# Designing a minibinder against a bacterial immunoglobulin protein

An arginine on a loop of the target lies against two helices of the binder at once. Nearby are a histidine, strands bearing isoleucine and tyrosine, and several glutamates. The target is a bacterial protein annotated as immunoglobulin, possibly a single domain of it, and its partner is an 83-residue minibinder.

Target sequence: MKLTKYERETIICYNEEEATASVYTYNKKLIQKLKRLSKKYPDKVKPERPEHRGAVSYLVPKRCVSVREPYSDRRREADSLRAKAARIRPPSRSIRSENK

Starting binder sequence: GMDELYDRHENIARTHGNDDAYDHVQELRAAGISSSEEFSARSLAYLDEVDEKNPDDEDGRRQARRLMEEIMDLFSRYMRRNQ

The two are predicted to dock like this:
Amino acid sequence: MKLTKYERETIICYNEEEATASVYTYNKKLIQKLKRLSKKYPDKVKPERPEHRGAVSYLVPKRCVSVREPYSDRRREADSLRAKAARIRPPSRSIRSENK
Amino acid sequence: GMDELYDRHENIARTHGNDDAYDHVQELRAAGISSSEEFSARSLAYLDEVDEKNPDDEDGRRQARRLMEEIMDLFSRYMRRNQ
């Protein structure tokens, strides 16, 4: 039977004694990232169990787990203004300016 | 030892009031399972059975999976700390 999105949870768990966090997830973007990191840092990011029904389980260094600052409405507005200003580019010094 | 490990895991299932998970852990204890690989393989098969037997209980399936993930994680951590 097919698992619903409600059932497909991500669980990240660590304690204050151990240096590793366990990551259990169905999230496809996170799975891609874990697989890529495991290939690049095989001694630090490791699969813990075989993939099962779309879920993976990995061990990662605890210090790799953080909560990012929320993207605020004020920051969103400021970034939008900055992006609009960036569309005003100085005239390009065109390499093809030599055409007749 | 293994007795302490299994006592701890059975207590987790009992504290959550999940008799089915408790019975599953007791079966693995009786079978002498002492590796995290085998414990996990059997527990994932158990979850597949829970899913098949409970097609109309989405939240019950979710809770069972979360509980068993906790149990499997603690089993693996215990084995790593004591090797």
């Amino acid at each position: 039977m097919k698992l619903t999105k409600y059932e497909r949870e991500t669980i990240i768990c660590y304690n204050e004694e151990e240096a590793t966090a366990s990551v259990y997830t169905y999230n496809k973007k996170l799975i891609q990232k874990l697989k890529r990191l495991s290939k690049k840092y095989p001694d630090k990011v490791k699969p813990e169990r075989p993939e099962h029904r779309g879920a993976v389980s990995y061990l990662v260094p605890k210090r790799c787990v953080s909560v990012r600052e929320p993207y605020s409405d004020r920051r969103r507005e400021a970034d939008s203004l900055r992006a609009k200003a960036a569309r005003i580019r100085p005239p390009s010094r065109s390499i093809r300016s030599e055409n007749k | 030892g293994m007795d302490e490990l299994y006592d701890r895991h059975e207590n987790i299932a009992r504290t959550h009031g999940n008799d089915d998970a408790y019975d599953h852990v007791q079966e693995l204890r009786a079978a002498g399972i002492s590796s995290s690989e085998e414990f996990s393989a059997r527990s994932l098969a158990y979850l597949d059975e829970v899913d098949e037997k409970n097609p109309d209980d989405e939240d019950g399936r979710r809770q069972a999976r979360r509980l068993m993930e906790e149990i499997m994680d603690l089993f693996s951590r215990y084995m790593r700390r004591n090797q």

All structures and shifts in binding here are computed from predicted interfaces, not measured. Each candidate changes residues in the best binder so far, called the reference, and is compared with it.

## Helix 4 along the target's glutamates and strands

The first candidate carries R77E and R81I. In the starting binder, R77 hydrogen-bonds to the backbone of target C13 and T20 and forms a salt bridge with target E18, while R81 pairs with target E17 and E18. Predicted affinity falls sharply. No reliable bound arrangement emerges, but exchanging two positive charges for an acid and a hydrocarbon plausibly suits this acidic loop poorly.

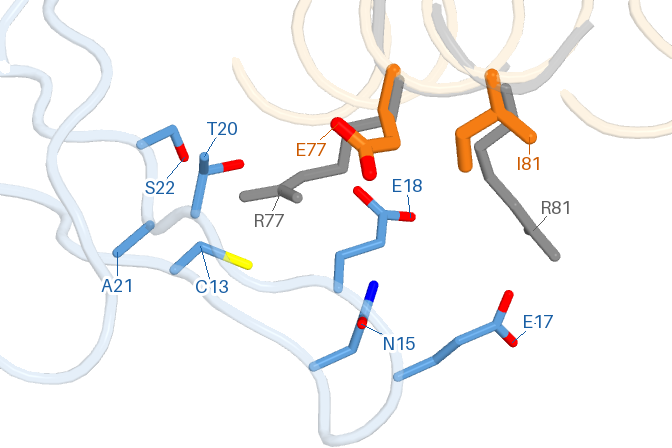
R77E and R81I laid onto the earlier design's pose, with old side chains gray, new ones orange, and target residues including C13, E17, E18 and T20 blue. The close-ups each come from a single predicted structure, whose polar contacts are dashed; the text follows the consensus of the predictions, so the two can differ.

Next come E58Q and R65N. Binder E58 touches target T4, Y6 and E7, while binder R65 rests against target L3, hydrogen-bonds to Y26 and pairs with E7. The candidate is predicted to bind more weakly. Q58 keeps most of the old contacts, whereas N65 trades its own for a hydrogen bond to target R53, so the shorter side chain at 65 is the likelier cause.

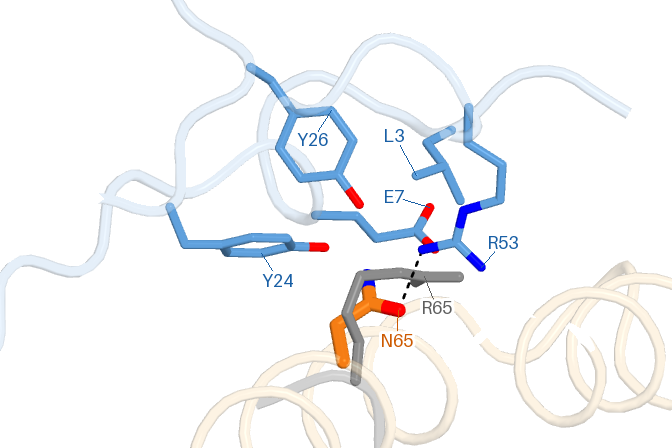
R65N with target L3, E7, Y26 and R53.

D59L and R65M replace that same arginine and an aspartate that hydrogen-bonds to target Y6. Together they are expected to reduce affinity greatly. The binder cannot be placed with confidence, so the loss of polar contacts is only a possible explanation.

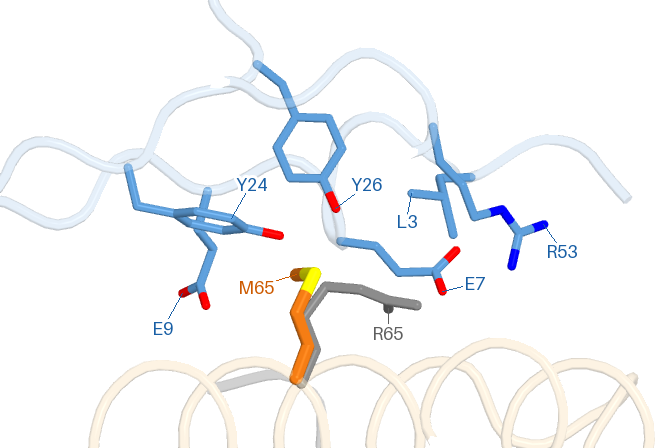
R65M near target L3, E7, Y24 and Y26.

Y46F alters a helix 3 residue with no lasting target contact, and E69V replaces a glutamate that lies against target I11 and Y24 and pairs with R49. This candidate is predicted to bind more tightly, and it becomes the reference. V69 keeps the contacts with I11 and Y24, while target R49 gains hydrogen bonds to binder S40, S76 and the M72 backbone. Valine probably suits this largely nonpolar patch better than a charge does, although its effect is not separated from that of Y46F.

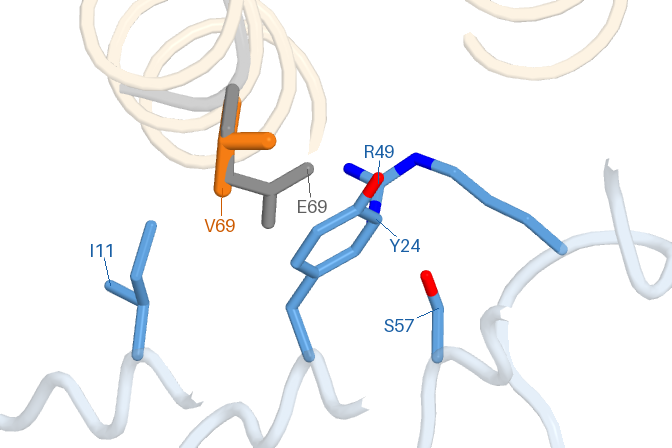
E69V with target I11, Y24 and R49.

On this new background come R61K and D73Q. Binder R61 touches target M1 and pairs with E7, and binder D73 hydrogen-bonds to target S22 near the like charge of E48. The pair is predicted to be very harmful. No dependable pose is available to explain why, even though lysine preserves a charge and glutamine removes an apparent repulsion.

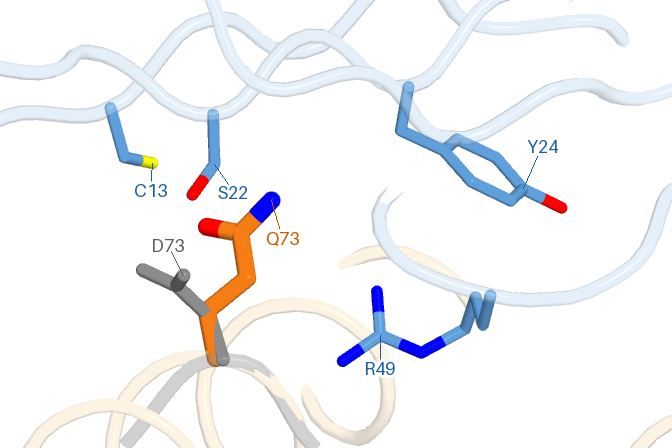
D73Q among target C13, S22, Y24 and R49.

## Salt bridges around the central patch

The next candidate combines D48W and R66K. Binder D48 hydrogen-bonds to target H52 and pairs with R53, while binder R66 pairs with target E9 and touches I11. Predicted affinity drops steeply. W48 lies against H52 and R53, and K66 still reaches I11, but both salt bridges disappear. The added packing seems a poor substitute for them.

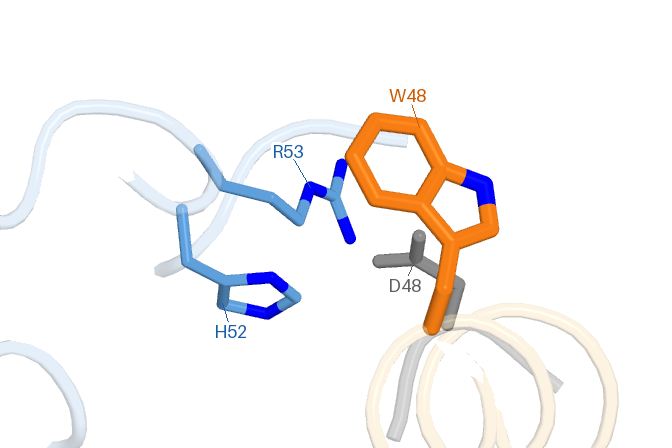
D48W beside target H52 and R53.

R61F and R80A act at opposite ends of helix 4, where R61 meets target M1 and E7, and R80 pairs with target E48 and touches L59. The changes are predicted to impair binding severely. F61 settles against target L3 and E7, while A80 makes no persistent contact. Two target glutamates each lose a positive partner, which is the likely cost.

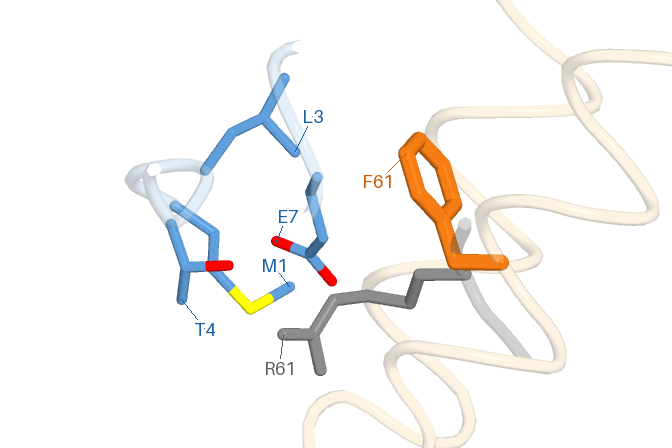
R61F with target M1, L3, T4 and E7.

R66K now appears with V69A. In the reference, R66 contacts target E9 and I11, and V69 covers target I11 and Y24. This design is predicted to bind far more weakly. K66 touches E9 without a salt bridge, and A69 reaches only Y24. Lysine may lack the geometry for the pairing, and alanine may be too small for the patch.

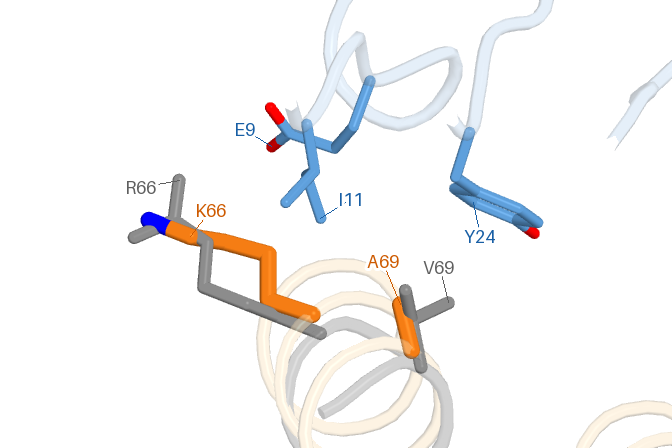
R66K and V69A facing target E9, I11 and Y24.

L44M changes a helix 3 leucine resting on target H52, and R77D replaces the arginine that engages target C13, T20 and E18. Predicted affinity falls a long way. M44 keeps H52 and adds target R49, but D77 loses the backbone hydrogen bonds and sets a negative charge beside E18. The contacts point to position 77 as the main liability.

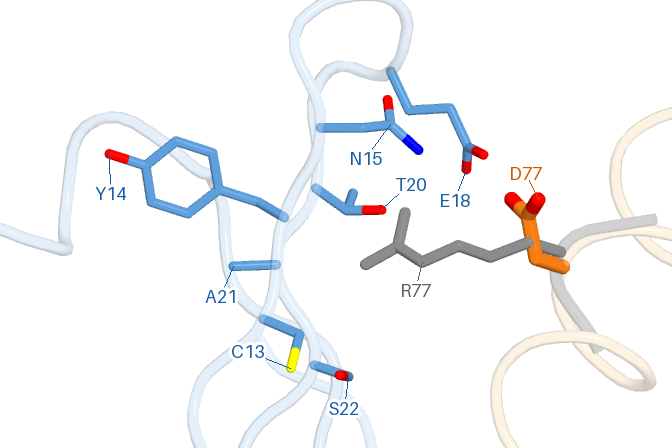
R77D near target C13, E18 and T20.

D59Y and R66A follow. Binder D59 hydrogen-bonds to target Y6, and binder R66 spans target E9 and I11. The combination is expected to reduce affinity substantially. Y59 leans on Y6 without the hydrogen bond, and A66 only grazes its former partners. The missing salt bridge to E9 is again a plausible contributor.

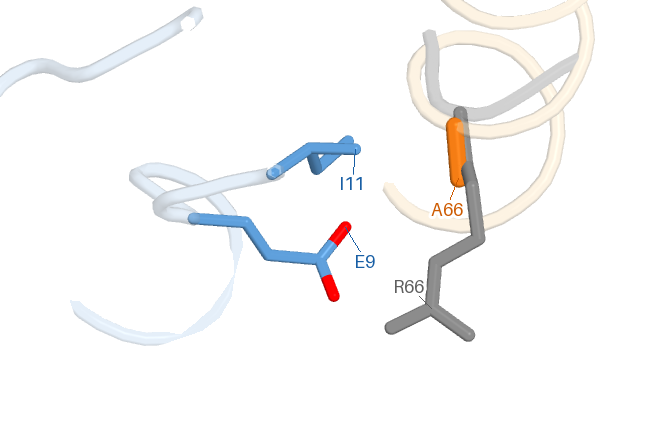
R66A with target E9 and I11.

## The loop facing helix 3 and the target's N-terminal region

S40K and D48S both lie on helix 3. Binder S40 hydrogen-bonds to target R49, and binder D48 engages target H52 and R53. The changes are predicted to be strongly harmful. The resulting pose is uncertain, but adding a positive charge and removing a negative one next to two target arginines is probably unfavorable.

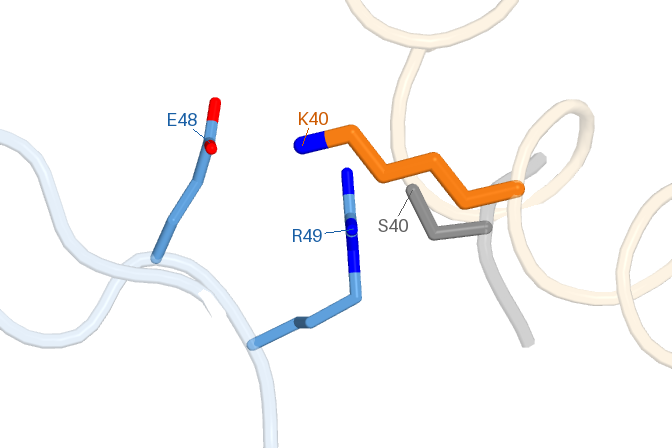
S40K beside target E48 and R49.

S40T and L44F replace the serine at target R49 and the leucine at target H52. Predicted affinity rises, and both changes join Y46F and E69V in the reference. T40 preserves the hydrogen bond to R49. F44 lies against both R49 and H52, with a backbone hydrogen bond to the latter, although binder D48 loses its salt bridge to target R53. A broad aromatic ring may fit the flat faces of arginine and histidine well, but threonine could also contribute.

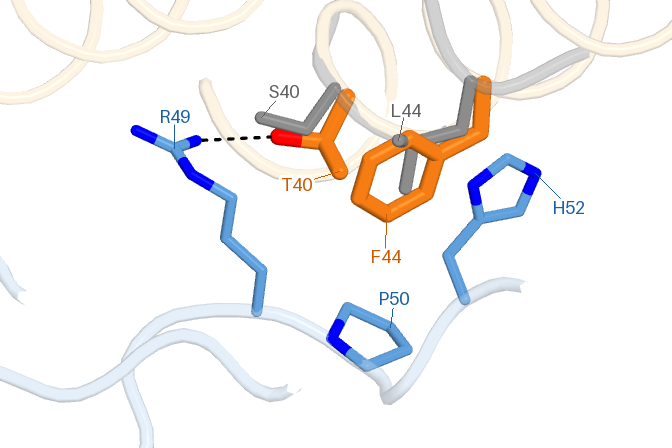
L44F and S40T with target R49, P50 and H52.

R65V and R66Y replace adjacent binder arginines, the first touching target L3 and Y26, the second target E9 and I11. The candidate is predicted to bind much more weakly. V65 contacts only target Y24, and Y66 only I11. These nonpolar contacts apparently cannot replace the hydrogen bond to Y26 and the salt bridge to E9.

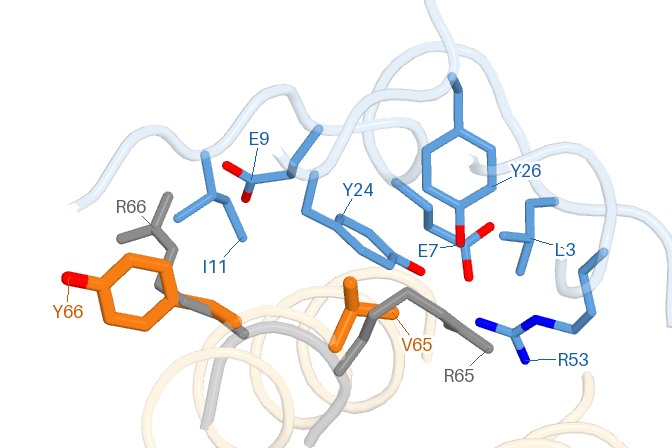
R65V and R66Y among target L3, E9, I11, Y24 and Y26.

Another candidate joins F44I with R62E. Binder F44 covers target R49 and H52, while binder R62 hydrogen-bonds to target Y6, touches E7 and pairs with E9. The predicted loss of affinity is large. I44 retains only H52, and E62 loses the hydrogen bond and faces E9 with a like charge. Repulsion and reduced packing probably both count.

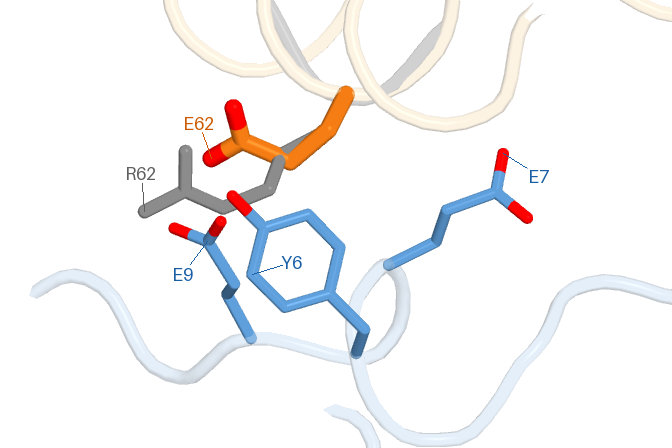
R62E next to target Y6, E7 and E9.

R62K and R65E alter the arginine at target Y6, E7 and E9 and the one at target L3 and Y26. They are predicted to impair binding. K62 keeps the salt bridge to E9 but not the hydrogen bond to Y6. E65 leaves L3, hydrogen-bonds to target Y24 and Y26, and pairs with R53. These new contacts look favorable, so the structure explains the outcome only in part.

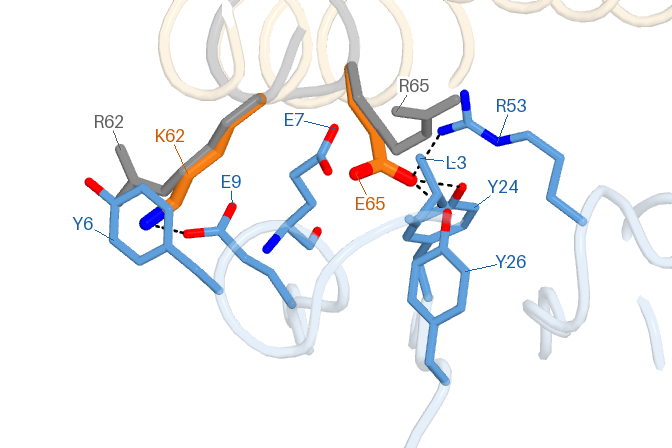
R65E and R62K with target Y6, E9, Y24, Y26 and R53.

F44N and L47D replace the ring over target R49 and H52 and a leucine that merely brushes H52. Predicted affinity falls. D47 gains hydrogen bonds to target H52 and, through backbone, R53. However, N44 touches only H52, and binder T40 loses its hydrogen bond to R49. A looser hold on that arginine may outweigh the gains.

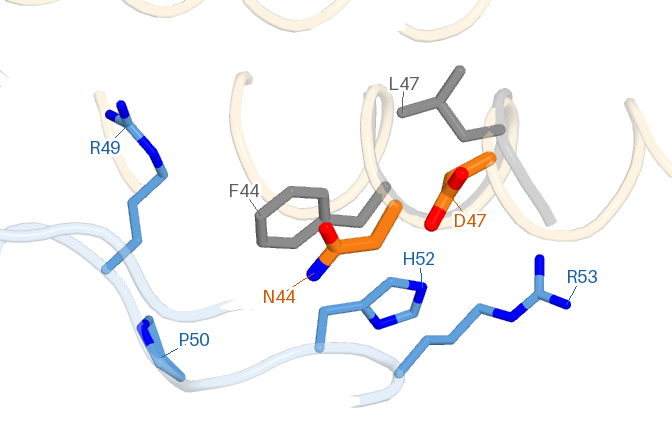
F44N and L47D beside target R49, P50, H52 and R53.

## The whole interface

The best design carries S40T, L44F, Y46F and E69V. Its modelled interface is confident, and it is predicted to bind far more tightly than the starting binder.

Final binder sequence: GMDELYDRHENIARTHGNDDAYDHVQELRAAGISSSEEFTARSFAFLDEVDEKNPDDEDGRRQARRLMVEIMDLFSRYMRRNQ

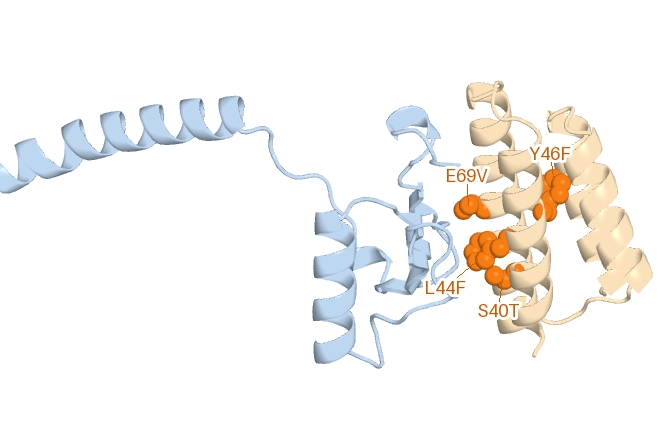
The final complex, with the target pale blue, the binder pale orange, and side chains that differ from the start as orange spheres.

Every candidate carries two changes, so preferences at single positions are inferences. On helix 3, the predictions favor a small hydroxyl side chain at 40 and an aromatic ring at 44 against target R49 and H52, with binder D48 kept as a hydrogen-bonding partner for H52. At binder position 69, they favor a compact hydrophobic residue large enough to reach both target I11 and Y24.

Elsewhere on helix 4, the predictions favor arginine: 61 for target E7, 62 and 66 for target E9, 65 for target L3 and Y26, 77 and 81 for the region around target E18, and 80 for target E48. They argue against acids facing these glutamates, added positive charge beside target R49, and trading salt bridges to the glutamates for nonpolar bulk. Even lysine is a doubtful substitute, since every candidate that puts it in place of an arginine is predicted to bind more weakly.